The starting design was a nanobody seated against a DUF4440 domain-containing protein from Actinomycetota. Its CDR2 covered a hydrophobic patch, CDR1 and CDR3 met a target strand, and framework residues helped cradle the target's proline-rich tail.

Target: MDATAGIHEGNEKFKRAVREADSATPPSLYTRDGKILPPNADAVSGSDSIADFWESFFELGITEARPVTQEVIPMGEYALEVGEFSVFSKDDLVDRGKIMVLWKKEDGVWKMHRDTWNSSVPLPEP

Starting nanobody: QVQLQESGGGLVQPGGSLRLSCAASGDTFFKNVAGWYRQAPGHQRELVAVKKLFFGENYTESVKGRFTISRDNARKMVYLQMNSLKPEDTAVYYCNAVKYSEDDGEIEEYDYWGQGTQVTVSS

The two are predicted to dock like this:
């Protein structure tokens, strides 16, 4: 499976996990030494910590994530995805921004190796 | 409809502490940004502290190191811990929640406000 198709499959699995508030599946979408690199927070690694991260995300009432891939740069067993995301609580936009995700083919499956994003919604200034 | 209700205001001596609370009804509280603003007589309402749902917070310079914003999303509460209070902190404090929506690629912003709670730091 080429990187673009593998990334699409991975993103569809993640979208479903968010819709179902499923914190148990997301660790399997990351490589064994995969990391979440969220804005304004420490990196998250390890299956239990990744599950806890997404569980706290779902507990906040998030019901949908919409990643939109704009670019895939394949590099052998790795691929770089650049794109955008939006996140919703029911019909309300909670956040939107940009993603840059390094994917890695692990055991024949494309998985997130370094998962990073940042918001395009400004934080109010004094 | 979103309703915000502040509590915890009162009279305190300089150097004292207060903890303001804001209770939200509905889903507004976990939509994006929660904040505290204040307005002294004869002044415009000014930002005190803001906190995003997930990541990031900001404070006006005059309260940094003294005030702390926090959230309890399960209880739909936002708090402002105010330490080392000064007479210039005297104001009505307003809870704010911001909701964003997207329409044809444009972000629309909606603000919700509480009625305010008076904080008075006596000289």
């Amino acid at each position: 499976m080429d990187a673009t198709a593998g990334i699409h499959e991975g993103n569809e699995k993640f979208k479903r996990a968010v819709r179902e508030a499923d914190s148990a599946t997301p660790p399997s979408l990351y490589t064994r030494d995969g990391k979440i690199l969220p804005p304004n927070a420490d990196a998250v690694s390890g299956s239990d910590s990744i599950a806890d991260f997404w569980e706290s995300f779902f507990e906040l009432g998030i019901t949908e994530a919409r990643p939109v891939t704009q670019e895939v740069i394949p590099m052998g067993e790795y691929a770089l995805e650049v794109g955008e995301f939006s996140v919703f609580s029911k019909d309300d936009l909670v956040d939107r921004g940009k993603i840059m995700v390094l994917w890695k083919k692990e055991d024949g499956v494309w998985k997130m190796h370094r998962d990073t994003w940042n918001s395009s919604v400004p934080l109010p200034e004094p | 409809q979103v309703q915000l209700q502040e509590s915890g205001g009162g009279l305190v001596q300089p150097g004292g502490s207060l903890r303001l609370s804001c209770a939200a009804s509905g889903d507004t509280f976990f939509k994006n940004v929660a904040g505290w603003y204040r307005q002294a007589p004869g002044h415009q309402r000014e930002l005190v502290a803001v906190k995003k749902l997930f990541f990031g917070e900001n404070y006006t310079e005059s309260v940094k190191g003294r005030f702390t914003i926090s959230r309890d999303n399960a209880r739909k509460m936002v708090y402002l811990q105010m330490n080392s209070l000064k007479p210039e902190d005297t104001a009505v404090y307003y809870c704010n929640a911001v909701k964003y929506s997207e329409d044809d690629g444009e972000i629309e912003e909606y603000d919700y406000w509480g009625q305010g709670t008076q904080v008075t730091v006596s000289s």

Numbering is sequential along each chain and follows no antibody scheme. All structures and binding outcomes were computed, and none was measured.

## Variant 1: Asn32Trp, Tyr100Val

Asn32Trp with Tyr100Val was predicted to bind far worse than the starting baseline. Asn32 had hydrogen-bonded to the backbone of target Val94, while Tyr100 had paired backbones with target Leu93 and packed against it and Val121. The variant could not be placed reliably, so its contacts offered no explanation.

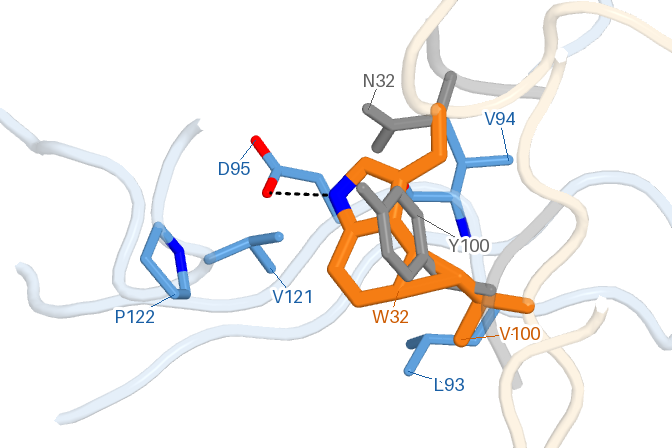
Asn32Trp and Tyr100Val near target Leu93, Val94 and Val121, with old side chains gray, new ones orange and target residues blue. Each close-up shows one of several predicted models, with close polar atoms joined by dashes; only those that persist from model to model count as bonds in the text.

## Variant 2: Lys31Leu, Ser101Thr

Lys31Leu and Ser101Thr left predicted binding about the same and were not kept. Leu31 gave up lysine's hydrogen bond to target Ser89 and salt bridge to Asp92, while Thr101 only grazed the target. New packing elsewhere, including binder Phe30 against target Val94, may have compensated.

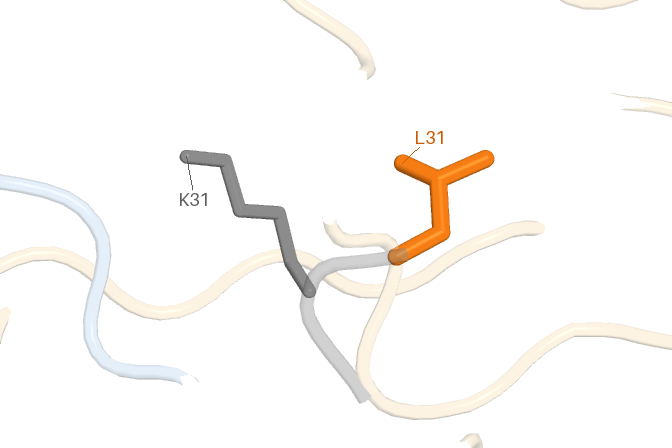
Lys31Leu, with the old binder laid onto the new pose and no target residue near enough to draw.

## Variant 3: Phe54Leu, Lys99Arg

Phe54Leu and Lys99Arg were predicted to boost binding, and both entered the baseline. Leu54 held target Phe57 and Val94 but released Leu60 and Ile62, and Arg99 preserved the salt bridge to target Asp92. Binder Phe55 now reached target Phe57, and binder Glu102 gained a backbone hydrogen bond with target Asp91. The smaller leucine may have let CDR2 settle better, though neither mutation was tested alone.

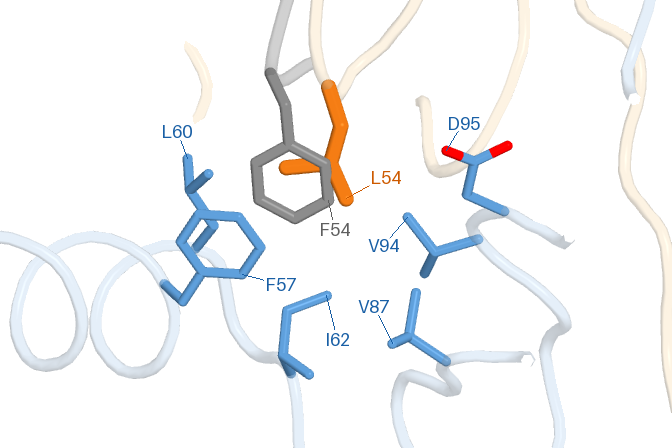
Phe54Leu beside target Phe57, Leu60, Ile62 and Val94.

## Variant 4: Thr28Ser, Asn58Glu

Predicted binding was weaker with Thr28Ser and Asn58Glu, so the baseline stood. Binder position 28 was peripheral either way. Glu58 lay against target Leu123 but lost asparagine's hydrogen bond to the Pro124 backbone, plausibly because a carboxylate cannot donate to a carbonyl.

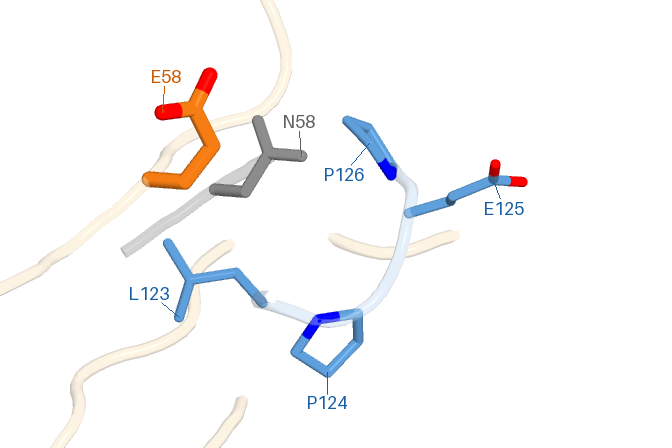
Asn58Glu along target Leu123 to Pro126.

## Variant 5: Leu54Phe, Asn58Tyr, Glu102Leu

Combining Leu54Phe, Asn58Tyr and Glu102Leu was far inferior by the score, and the variant was dropped. No dependable pose emerged. Phe54 had been accommodated at the start, which shifted suspicion toward losing Asn58's hydrogen bond to target Pro124 or Glu102's salt bridge to target Arg66, but this variant could not separate them.

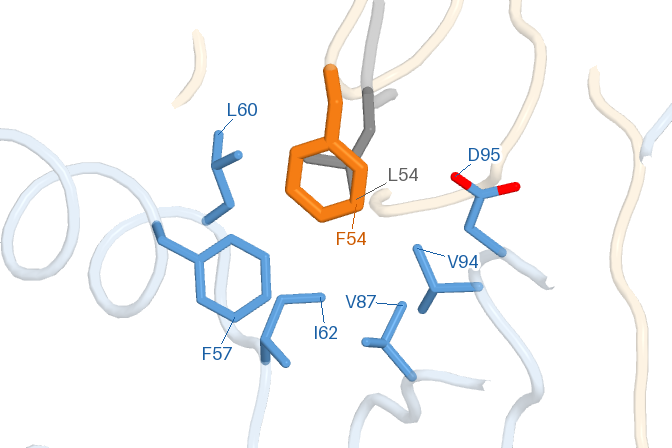
Leu54Phe near target Phe57, Leu60 and Val94.

## Variant 6: Lys52Trp, Asn58Phe, Ile107Phe

Lys52Trp, Asn58Phe and Ile107Phe were predicted to diminish binding sharply and were discarded. Lys52 had hydrogen-bonded to target Ser119 and the Val121 backbone, Asn58 had held the tail, and Ile107 had touched target Phe88. The new pose was uncertain, but bulky rings probably could not reproduce those polar contacts.

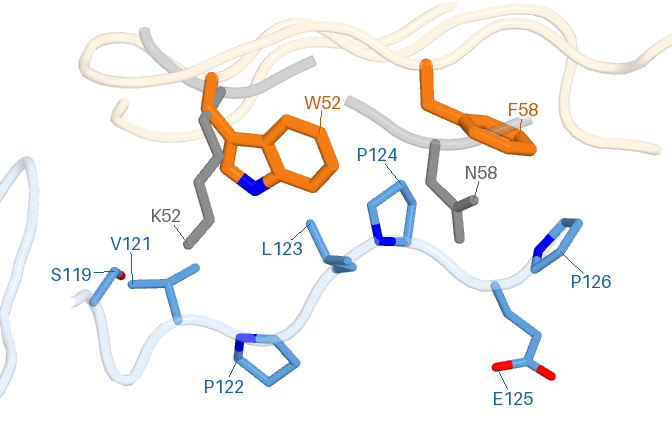
Lys52Trp and Asn58Phe beside target Ser119 and Val121 to Pro126.

## Variant 7: Leu54Arg, Arg99Trp, Tyr100Phe

With Leu54Arg, Arg99Trp and Tyr100Phe, predicted binding was much weaker, and none was retained. Without a trustworthy pose, the likely costs could only be inferred: a charge facing hydrophobic target Phe57 and Val94, and the loss of Arg99's salt bridge to target Asp92.

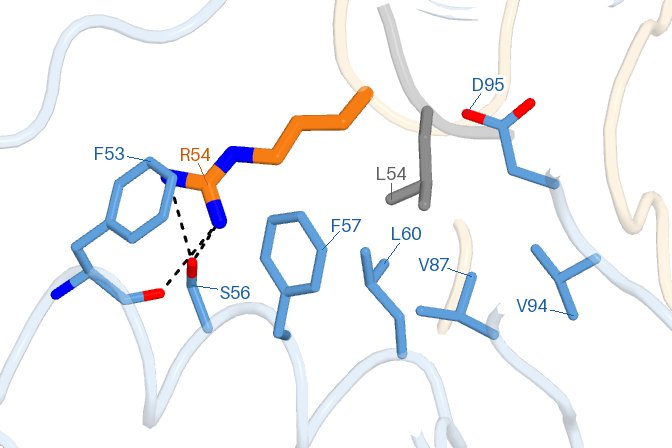
Leu54Arg among target Phe53, Phe57, Leu60 and Val94.

## Variant 8: Tyr100Leu, Ser101Thr

Tyr100Leu with Ser101Thr was predicted to bind better and became the baseline. Leu100 kept the backbone pairing and packing with target Leu93 and recovered contact with Val121, although binder Glu102 lost its backbone bond to target Asp91. Thr101 merely brushed the surface, so leucine's fit seemed the likelier, though unproven, cause.

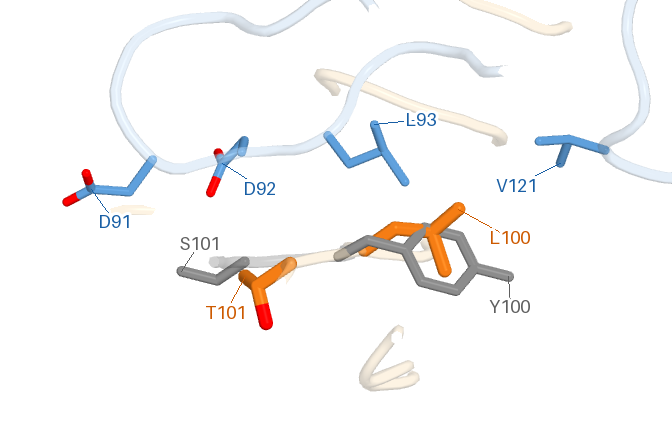
Tyr100Leu and Ser101Thr near target Asp91, Asp92, Leu93 and Val121.

## Variant 9: Arg99His, Glu102Ser

The pair Arg99His and Glu102Ser was inferior by the score and was set aside. Neither new residue held a lasting contact, so their predecessors' salt bridges to target Asp92 and Arg66 went, along with packing against Phe88. Binder Leu100 also lost its backbone bond to target Leu93, suggesting that CDR3 had loosened.

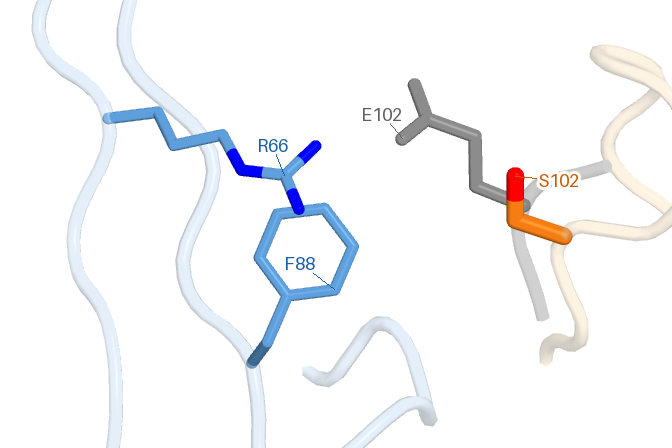
Glu102Ser beside target Arg66 and Phe88.

## Variant 10: Lys52Arg, Phe55Leu, Leu100Ile

The variant carrying Lys52Arg, Phe55Leu and Leu100Ile was predicted to bind far worse and was rejected. Arg52 and Ile100 preserved most earlier contacts. Phe55, however, had nestled among target Pro38, Pro39, Phe53, Phe57 and Trp117, of which leucine reached only Pro38 and Phe53. Prolines and aromatics pack well against a flat ring, so its removal probably contributed, as may the lost packing of binder Val33 and Leu47 against the tail.

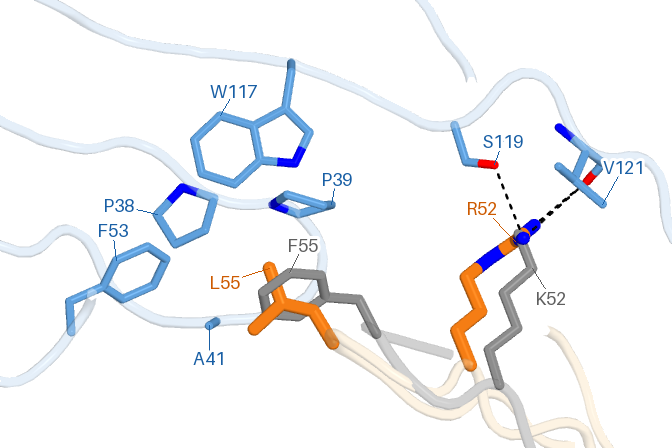
Phe55Leu and Lys52Arg near target Pro38, Pro39, Phe53, Trp117 and Ser119.

## Variant 11: Val98Ile, Glu102Leu

Val98Ile with Glu102Leu was level with the baseline by the score and was not adopted. Binder position 98 made no stable contact before or after. Leu102 still leaned on target Phe88 without the salt bridge to Arg66, suggesting that this charge pair was dispensable.

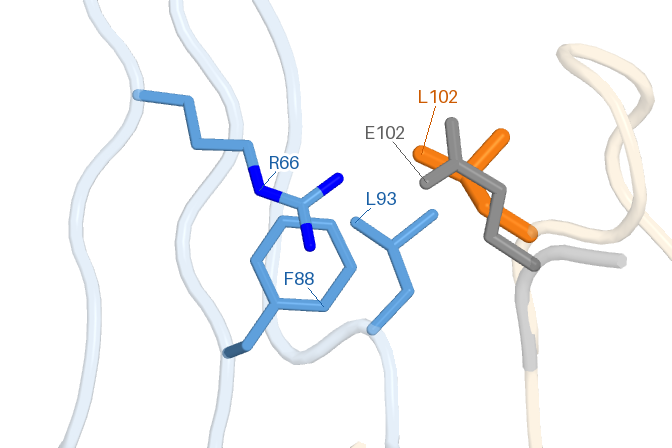
Glu102Leu near target Arg66, Phe88 and Leu93.

## Variant 12: Leu53Trp, Gly56Asp

Leu53Trp and Gly56Asp were predicted to diminish binding greatly, leaving the baseline unchanged. Both added hydrogen bonds, Trp53 to the backbone of target Leu60 and Asp56 to target Asn40. Yet binder Phe55 left target Pro38, and binder Asn58 lost its bond to target Pro124. The added bulk may have displaced CDR2 from more valuable contacts.

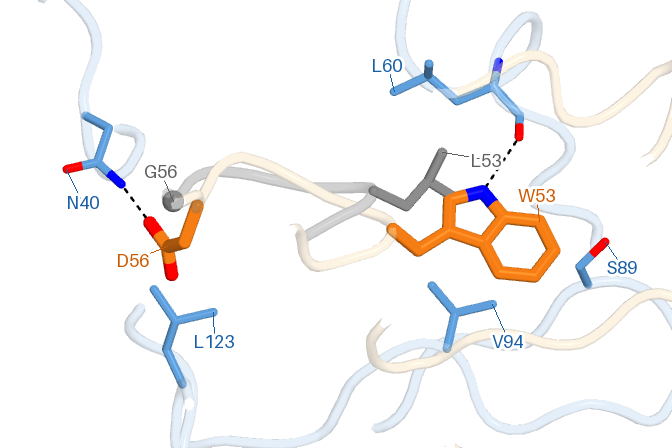
Leu53Trp and Gly56Asp among target Asn40, Leu60, Ser89 and Val94.

## Variant 13: Val33Lys, Phe55Leu, Asn58Val

Val33Lys, Phe55Leu and Asn58Val gave weaker predicted binding and were not carried forward. Lys33 traded packing against target Pro124 for a hydrogen bond to the Pro122 backbone, and Val58 lay along the tail without asparagine's hydrogen bond. Leu55 gained a backbone bond to target Asn40 but lost Phe53, Phe57 and Trp117, again pointing to the ring's value.

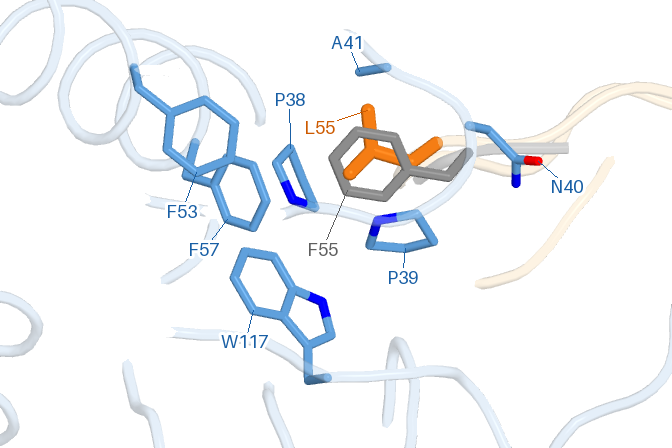
Phe55Leu beside target Pro39, Asn40, Phe53, Phe57 and Trp117.

## Variant 14: Val33His, Val50Arg

Val33His with Val50Arg was far inferior by the score and was dropped. Both valines had packed against target Pro124, and Val50 also against Leu123. Now His33 touched only Leu123 and Arg50 only Pro124. Larger polar side chains probably suited this nonpolar stretch poorly.

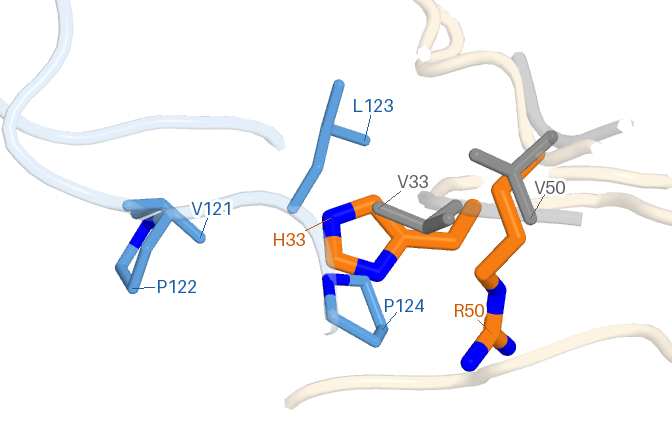
Val50Arg and Val33His along target Val121 to Pro124.

## Variant 15: Phe29His, Val33Ile, Glu102Leu

Predicted binding was stronger with Phe29His, Val33Ile and Glu102Leu, and all were kept. Binder position 29 had no persistent contact either way, Ile33 stayed against target Pro124, and Leu102 held target Phe88 while giving up Arg66. Glu102Leu had brought no gain in variant 11, so the other mutations may have mattered more, but the contacts did not explain the improvement.

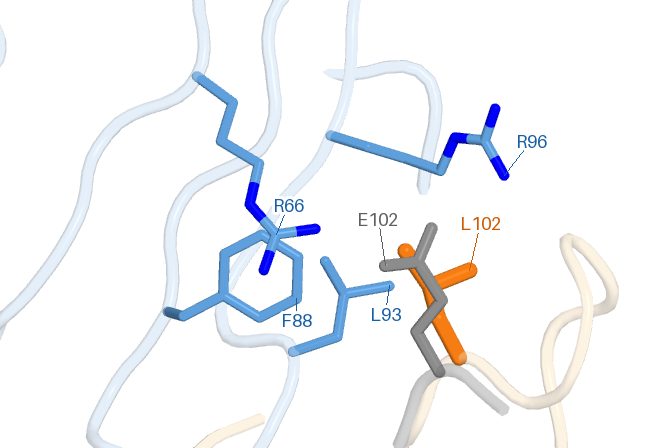
Glu102Leu beside target Arg66, Phe88, Leu93 and Arg96.

## The resulting design

Variant 15 was the best overall and was predicted to bind far better than the start, with a confidently modelled interface. It carried Phe29His, Val33Ile, Phe54Leu, Lys99Arg, Tyr100Leu, Ser101Thr and Glu102Leu.

Final nanobody: QVQLQESGGGLVQPGGSLRLSCAASGDTHFKNIAGWYRQAPGHQRELVAVKKLLFGENYTESVKGRFTISRDNARKMVYLQMNSLKPEDTAVYYCNAVRLTLDDGEIEEYDYWGQGTQVTVSS

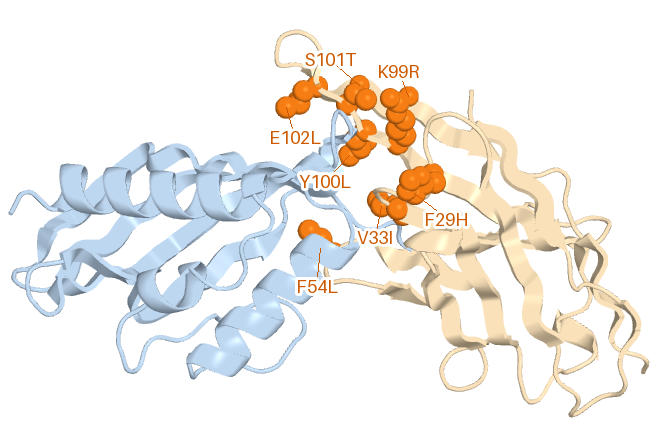
The final complex, with the target pale blue, the binder pale orange and side chains that differ from the start as orange spheres.

## What this target wants

Mutations always came in groups, so these preferences were inferred. In CDR2, the predictions favored aromatic Phe55 among target Pro38, Pro39, Phe53, Phe57 and Trp117, with leucines at binder positions 53 and 54 against target Val94. Along the target's tail, they favored the binder's hydrogen-bond donors Lys52 and Asn58, with aliphatic side chains at 33 and 50.

At the target strand, they favored binder Asn32 bonding to the backbone, a positive charge at 99 facing target Asp92, and leucine at 100 against target Leu93. At binder position 102, reaching target Phe88 seemed to matter more than charge. The predictions argued against bulky aromatics at binder positions 32, 52, 53, 58 and 99, charges against hydrophobic surfaces, and shrinking Phe55 to leucine.